Side chain changes in a minibinder against a Paenibacillus L,D-transpeptidase family protein

The target, an L,D-transpeptidase family protein from Paenibacillus, or possibly one domain of it: METSQPSRKNFSPSDVDRNGCEQYIYVSLVEGRINQVHIQAYEKKEGSWNSFFSCIGFVGENGITAASEKREGDGKTPAGVYPFELAFGKYENPGTSMNYRQMDDEDVWVDDPSSPLYNTLQRLPSKGRWQSAEFMLLDNDVYDYGSVIGYNTKERVPGAGSAIFMHISQGPTAGCLGMSREAMLKVLLWLDPAKNPAVEFALHSN

The starting design, a minibinder of 74 residues: HRSEAAALLLDDIYMKHRFLARTLPDVNSPEARDQLARVVRRMAEHYGFDADYTEEQIAGGVADEIVAAMERLL

Here is the predicted structure of the unmutated complex.
């Protein structure tokens, strides 16, 4: 029976794909907003799902879109269920169990759709292998801690979108999942690759 | 080849400059210039140019000055 939806959508983790996922983050739009979200984290223990943590965060400034419609530079977050991949930050590993890279000023994430290295982490110098990239060491706190979200990281369909991360943000992003520094650290310390963590971006239907 | 290496160096410098221009409110801020200068130095070393000379010639971080500096290296 579908129940009424107040300011937050009720989500049951039992509706999730059962591909061995034991840590799940559900991301859904705040009512009346296009780029502000509820972030709700759950963990499966002894066959039962428990709420771990929740907060308010942000997605792409232009909202959440169907993954098939996502394009490079559209300011949108792709709906769907994705794994977490490499964790990263400006500082030494804060204690995450995830594979972690402390970035320096030669680390870049290639966002050039013409490059065979599109949507991968690379080191400078480019030597002509790409003409555009995000630099992973910033002078602000946005990439102080984060994790790669596995959208288009294996297929790397040219132009379908790149560089979808979870990171620190006080507002809407270009397509990444943003949250406070405190929330980011709590999530990173909690994520465990042995538990196949995943995030879902819910498509808001009218 | 030295002219090819100079072109690749310029590509990497411009890539960083464009990134700073789209991610910072003032691409000419001291912080932006410091970031650009570090990339200039490291890329000069990678491509086999004198890092101190290259950084000195590209000081300021403005596109026109970068182009002029790279043309002098060719």
């Amino acid at each position: 029976m579908e129940t009424s939806q107040p300011s937050r959508k009720n989500f049951s983790p039992s509706d999730v794909d059962r591909n061995g996922c034991e840590q799940y983050i559900y991301v859904s739009l705040v009512e009346g907003r296009i780029n502000q979200v509820h972030i709700q984290a759950y963990e499966k223990k002894e066959g039962s799902w428990n709420s771990f943590f929740s907060c308010i965060g942000f997605v792409g400034e232009n909202g959440i879109t169907a993954a098939s419609e996502k394009r490079e530079g559209d300011g949108k977050t792709p709906a769907g269920v994705y794994p977490f991949e490499l964790a990263f930050g400006k500082y030494e590993n804060p204690g995450t169990s995830m594979n972690y890279r402390q970035m320096d000023d030669e680390d870049v994430w290639v966002d050039d759709p013409s490059s065979p290295l599109y949507n991968t982490l690379q080191r400078l110098p480019s030597k002509g292998r790409w003409q555009s990239a995000e630099f992973m060491l910033l002078d602000n706190d946005v990439y102080d801690y984060g994790s790669v979200i596995g959208y288009n990281t294996k297929e790397r369909v040219p132009g379908a979108g790149s560089a979808i991360f979870m990171h620190i943000s006080q507002g809407p992003t270009a397509g990444c999942l943003g949250m406070s520094r405190e929330a980011m650290l709590k999530v990173l310390l909690w994520l465990d690759p042995a538990k196949n963590p995943a995030v879902e971006f819910a498509l808001h239907s009218n | 080849h030295r002219s090819e290496a100079a072109a690749l160096l310029l590509d990497d410098i411009y890539m960083k400059h464009r990134f700073l221009a789209r991610t910072l409110p003032d691409v000419n801020s001291p912080e932006a210039r410091d970031q650009l200068a570090r990339v200039v130095r490291r890329m000069a070393e990678h491509y086999g140019f004198d890092a101190d000379y290259t950084e000195e010639q590209i000081a300021g971080g403005v596109a026109d000055e970068i182009v002029a500096a790279m043309e002098r290296l060719l």

The site is made mostly of target loops, with a short strand from Ala133 to Phe135. The target offers nonpolar surface at Leu124, Pro125, Trp130, Phe135 and Leu138, and acidic groups at Asp105, Glu106, Asp111 and Asp139. The binder meets it with its first two helices.

All structures and binding outcomes here are computer predictions, not measurements. Each step changes the binder, starting from the best design so far, and is judged against that design.

Q: Should I prioritize proline in place of Met15, with arginine in place of Glu31, when choosing which binders to make?

A: No, predicted binding falls sharply. Binder Met15, in the first helix, rests against target Trp130, Gln131, Ser132 and Phe135, while binder Glu31, in the second, sits near the like charge of target Asp139. The variant cannot be reliably placed on the target. Proline disrupts helices and may outweigh any benefit of reversing the charge, but the two effects cannot be separated.

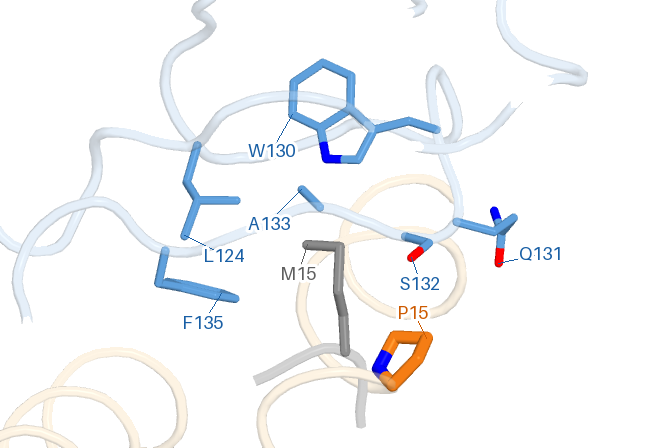
Proline (orange) in place of Met15 (gray), laid onto the earlier pose, with target Leu124, Trp130, Gln131 and Phe135 among the residues in blue. Each close-up shows one of several predicted models, with close polar atoms joined by dashes; some don't hold up in repeat predictions, and the text doesn't count them.

Q: Where does the variant with glutamate in place of Asp11 and arginine in place of Lys16 land relative to the best design so far?

A: Far below it in predicted binding. On the binder's first helix, Asp11 only grazes target Gln131, and Lys16 lies against target Phe135. Both changes preserve charge, yet no dependable bound structure emerges. The old contacts do not explain so large a loss.

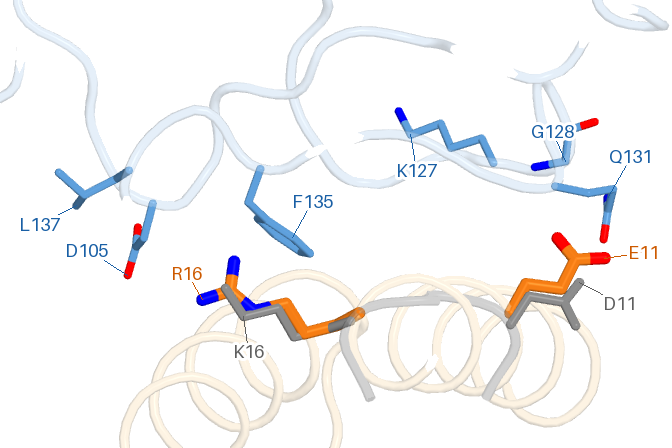
Arginine in place of Lys16 and glutamate in place of Asp11, with target Lys127, Gln131 and Phe135.

Q: What does tryptophan in place of Gln35 do to affinity for the target?

A: It greatly reduces predicted affinity. From the second helix, binder Gln35 touches target Asp139 and hydrogen bonds to it; with tryptophan, the binding arrangement becomes uncertain. A bulky, rigid ring probably fits poorly where a slim amide meets a carboxylate.

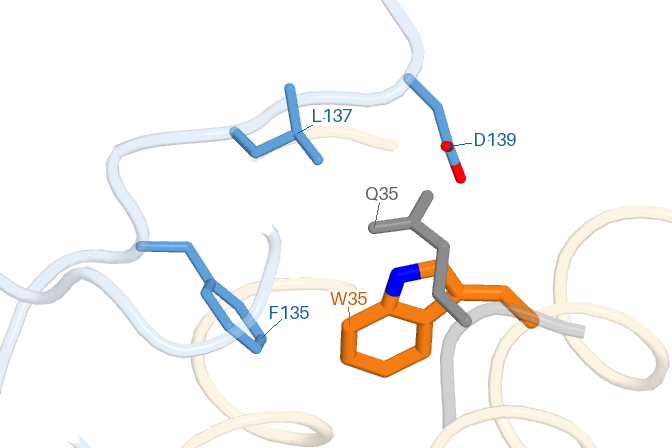
Tryptophan in place of Gln35, with target Phe135, Leu137 and Asp139.

Q: Briefly, how do serine in place of Arg18, tyrosine in place of Glu31 and aspartate in place of Tyr47 affect binding?

A: They severely impair modelled binding, leaving no trustworthy contacts to inspect. Before the changes, binder Arg18 hydrogen bonds to the backbone of target Gln131, and binder Glu31 is near target Asp139. Tyr47, on the binder's second helix, covers target Pro125 and Lys127 and bonds to the latter's backbone. Serine and aspartate may be too short to do these jobs, though no single change can be blamed.

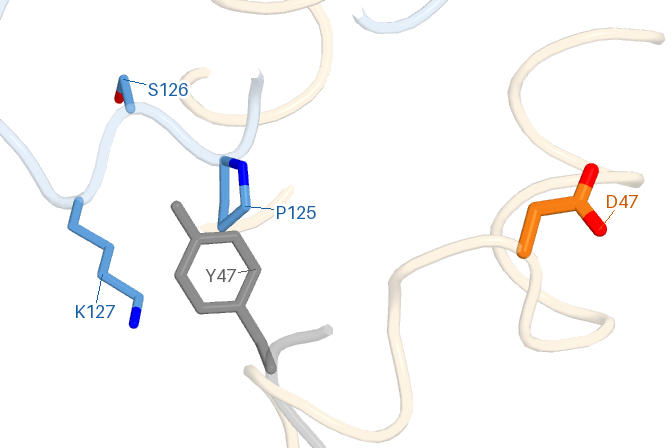
Aspartate in place of Tyr47, laid onto the earlier pose, with target Pro125, Ser126 and Lys127.

Q: With glutamate in place of Lys16, tryptophan in place of Phe19 and methionine in place of Tyr47, does the binder become less sticky?

A: Yes, it is predicted to be much less sticky, with no clear position on the target. Binder Phe19, in the first helix, normally nestles against target Glu134, Phe135 and Leu138, where tryptophan may be too large. The step also reverses the charge beside target Phe135 and removes the ring over target Pro125 and Lys127, so any of the three could contribute.

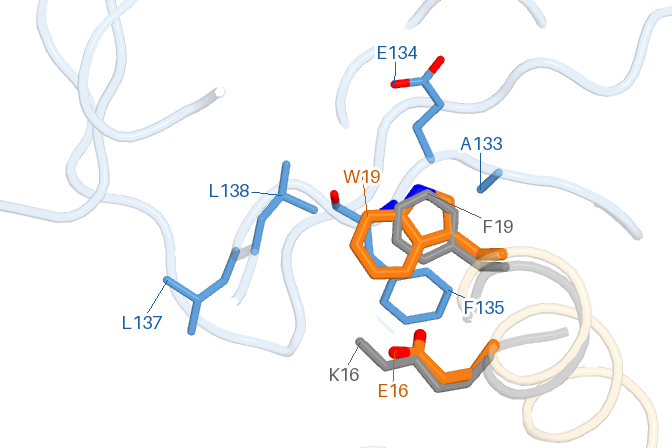
Tryptophan in place of Phe19 and glutamate in place of Lys16, laid onto the earlier pose, with target Glu134, Phe135 and Leu138.

Q: Should I prioritize leucine in place of Phe19, methionine in place of Gln35 and serine in place of Met43?

A: No, expected binding drops steeply, and the new contacts are too uncertain to read. Binder Met43, in the second helix, lies against target Glu106, Leu124 and Pro125, a surface that serine probably cannot cover. Leucine offers target Phe135 no aromatic partner, and methionine cannot replace the amide's hydrogen bond to target Asp139. The share of each is unknown, and the starting design remains the best so far.

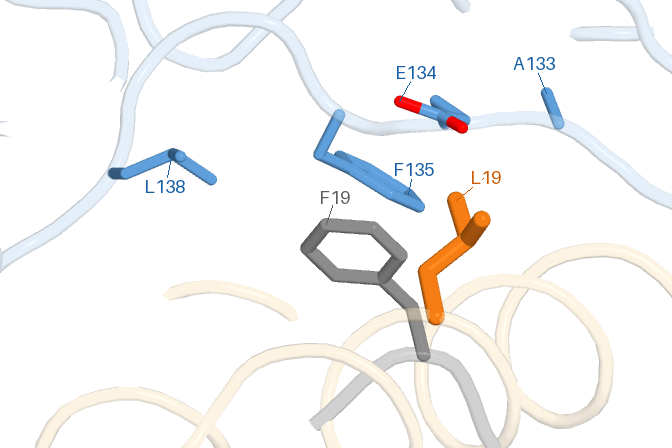
Leucine in place of Phe19, laid onto the earlier pose, with target Glu134, Phe135 and Leu138.

Q: Where does phenylalanine in place of Val39 land relative to the best design so far?

A: Above it in predicted binding, and the change is carried forward. Binder Val39, in the second helix, only brushes target Asp105, whereas phenylalanine reaches target Leu124 and Phe135. Binder Arg38 loses its salt bridge to target Asp105, so the added nonpolar packing appears to be worth more than that charge pair.

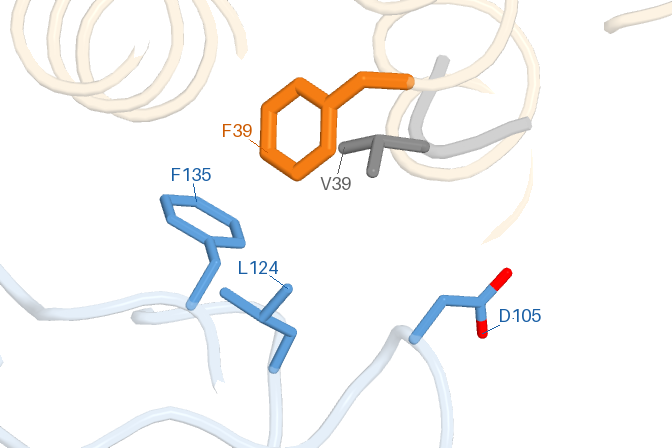
Phenylalanine in place of Val39, with target Asp105, Leu124 and Phe135.

Q: A basic question: what does alanine in place of Arg22 do to affinity?

A: It reduces computed affinity, so arginine stays. Binder Arg22 forms a salt bridge from the first helix to target Asp111, while alanine makes no lasting contact. Binder Arg42 gains some packing against target Asp105, apparently too little to compensate.

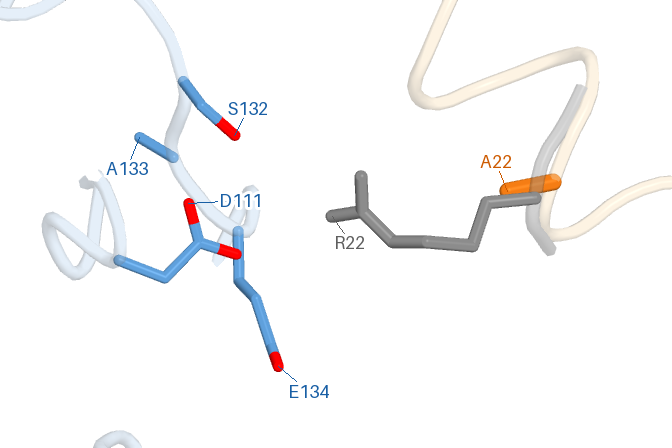
Alanine in place of Arg22, with target Asp111, Ser132, Ala133 and Glu134.

Q: In brief, what do aspartate in place of Ala7, proline in place of Tyr53 and leucine in place of Thr54 do to binding?

A: They improve predicted binding, and all three are kept. Binder position 7 is in the first helix, and positions 53 and 54 are in the third. None holds a contact with the target before or after, so contacts do not explain the gain. An effect on the binder's own fold is possible.

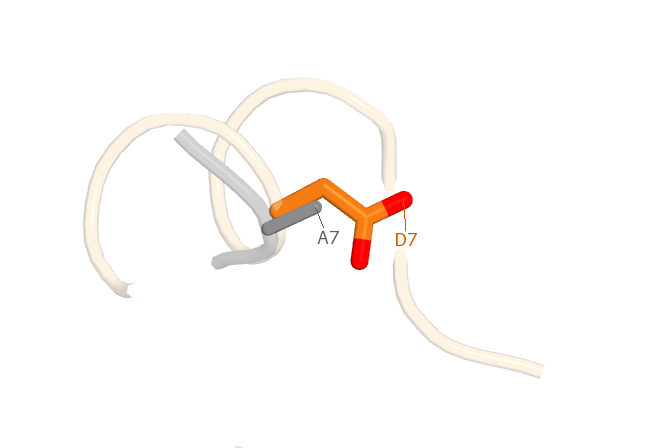
Aspartate in place of Ala7, with no target residue close enough to draw.

Q: With glutamine in place of Glu55 and threonine in place of Val62, does the binder become less sticky?

A: No, it is predicted to become stickier, and both changes join the best design so far. The binder loses a negative charge in its third helix and gains a hydroxyl in a loop. Neither the old nor the new residues steadily touch the target, which leaves the reason open.

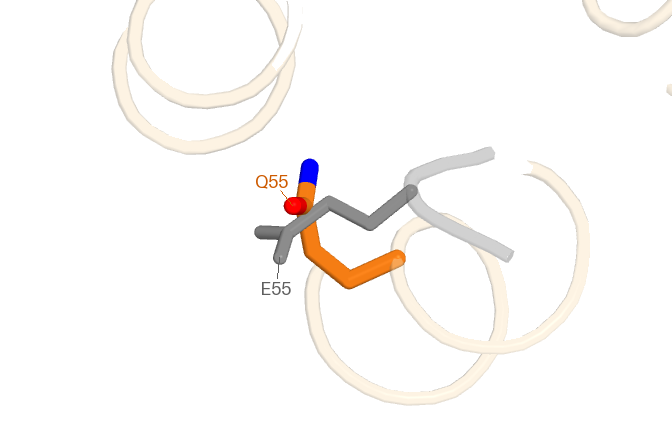
Glutamine in place of Glu55, with no target residue near enough to show.

Q: Should I prioritize aspartate in place of Arg22?

A: No, predicted binding falls a long way. The salt bridge to target Asp111 disappears, and aspartate finds no stable partner. Binder Met15 also trades its contact with target Gln131 for one with Phe135. Alanine and aspartate both forfeit the charge pair, and aspartate may add repulsion from this acidic patch.

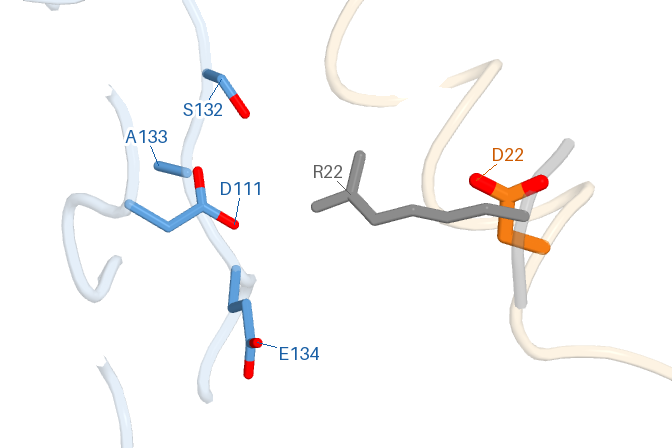
Aspartate in place of Arg22, with target Asp111, Ser132, Ala133 and Glu134.

Q: Where does the variant with valine in place of Phe39, arginine in place of Ala59 and valine in place of Thr62 land?

A: Below the best design so far in modelled binding. Binder Val39 touches target Phe135 but misses Leu124, and binder loop positions 59 and 62 stay out of regular contact. The salt bridge to target Asp105 passes from binder Arg42 to Arg38, and binder Asp34 comes near the like charge of target Asp139. The loss fits the earlier benefit of phenylalanine, although this step does not isolate it.

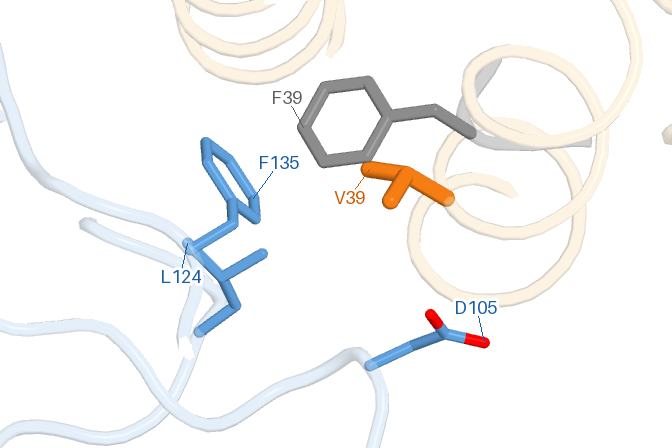
Valine in place of Phe39, with target Asp105, Leu124 and Phe135.

Q: What does proline in place of Asp12 do to affinity?

A: It drastically lowers expected affinity, and no convincing complex results. Binder Asp12 hydrogen bonds to both the side chain and the backbone of target Ser126. Proline's side chain can make neither bond and may also distort the first helix.

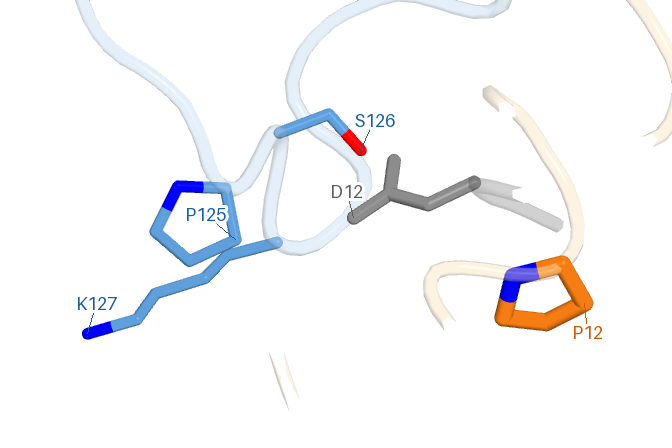
Proline in place of Asp12, with target Pro125, Ser126 and Lys127.

Q: Briefly, how do tyrosine in place of Lys16 and arginine in place of His46 affect binding?

A: They badly impair predicted binding. Tyrosine keeps the contact with target Phe135. Binder His46, in the second helix, hydrogen bonds to target Glu106 and leans on it and Pro125. Arginine forms a salt bridge with that glutamate, but leaves target Pro125 and approaches the positive target Arg123.

The binder's first helix shifts its contacts too: Asp12 loses its bonds to target Ser126 and meets Leu124, Leu8 reaches target Pro125, and Met15 exchanges target Gln131 for Phe135. The lost bonds and the repulsion plausibly outweigh the new salt bridge, though either change could be responsible.

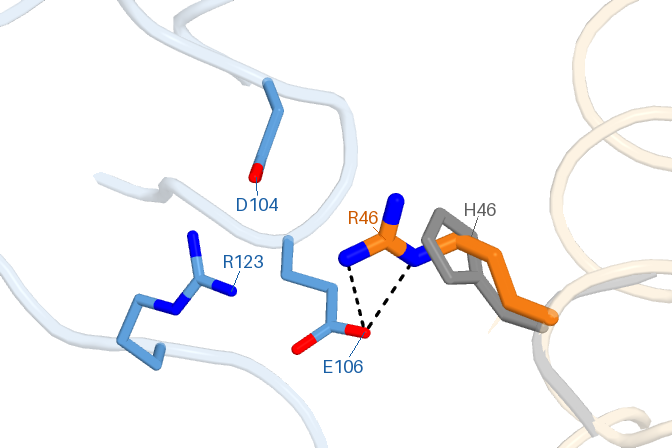
Arginine in place of His46, with the old binder laid onto the new pose beside target Asp104, Glu106 and Arg123.

Q: With tyrosine in place of Arg38 and glutamate in place of Tyr47, does the binder become less sticky?

A: Yes, far less sticky in the prediction, and its placement is unreliable. Binder Arg38, in the second helix, only skims target Asp139, whereas binder Tyr47 holds target Pro125 and Lys127. Losing Tyr47 is the likelier cause, since every step that replaces it fares very poorly, but it is never changed alone.

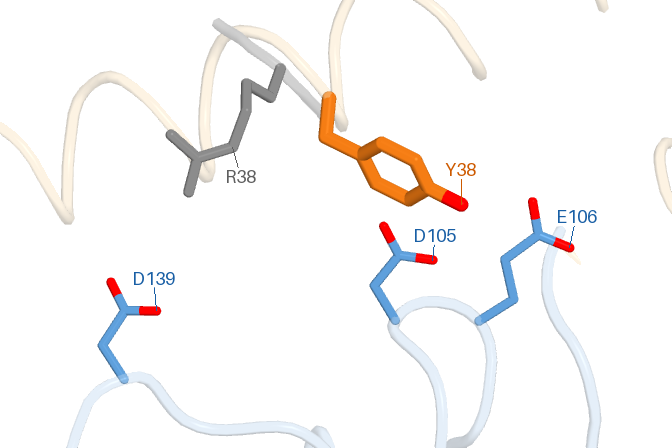
Tyrosine in place of Arg38, laid onto the earlier pose, with target Asp105, Glu106 and Asp139.

The best design overall carries Asp7, Phe39, Pro53, Leu54, Gln55 and Thr62. It is predicted to bind far better than the starting design, and its interface is modelled with confidence.

Its sequence: HRSEAADLLLDDIYMKHRFLARTLPDVNSPEARDQLARFVRRMAEHYGFDADPLQEQIAGGTADEIVAAMERLL

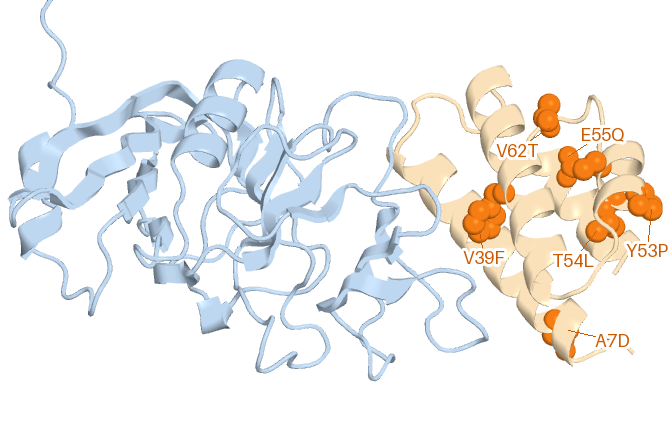
The final complex, with the target pale blue, the binder pale orange and the side chains that differ from the start as orange spheres.

The predictions favor a binder with a nonpolar center and polar partners around it. In the center, binder Phe19 meets target Phe135 and Leu138, Met15 meets target Trp130, and Met43 and Tyr47 share the target loop from Leu124 to Lys127. The clearest gain comes from an aromatic ring at binder position 39, spanning target Leu124 and Phe135.

Around that center, single changes support keeping binder Asp12 for target Ser126, a positive Arg22 for target Asp111, and a slim, polar Gln35 for target Asp139. The best design also keeps Lys16 against target Phe135, Arg18 at the backbone of target Gln131, Arg42 at target Asp105 and Glu106, and His46 at target Glu106 and Pro125, though their individual worth is untested.

The predictions disfavor proline on the binding face of the first helix, alanine or aspartate at binder position 22, tryptophan at 35, and combinations that replace Lys16, Phe19 or Tyr47. Changes away from the interface can also improve predicted binding, for reasons the contacts do not reveal.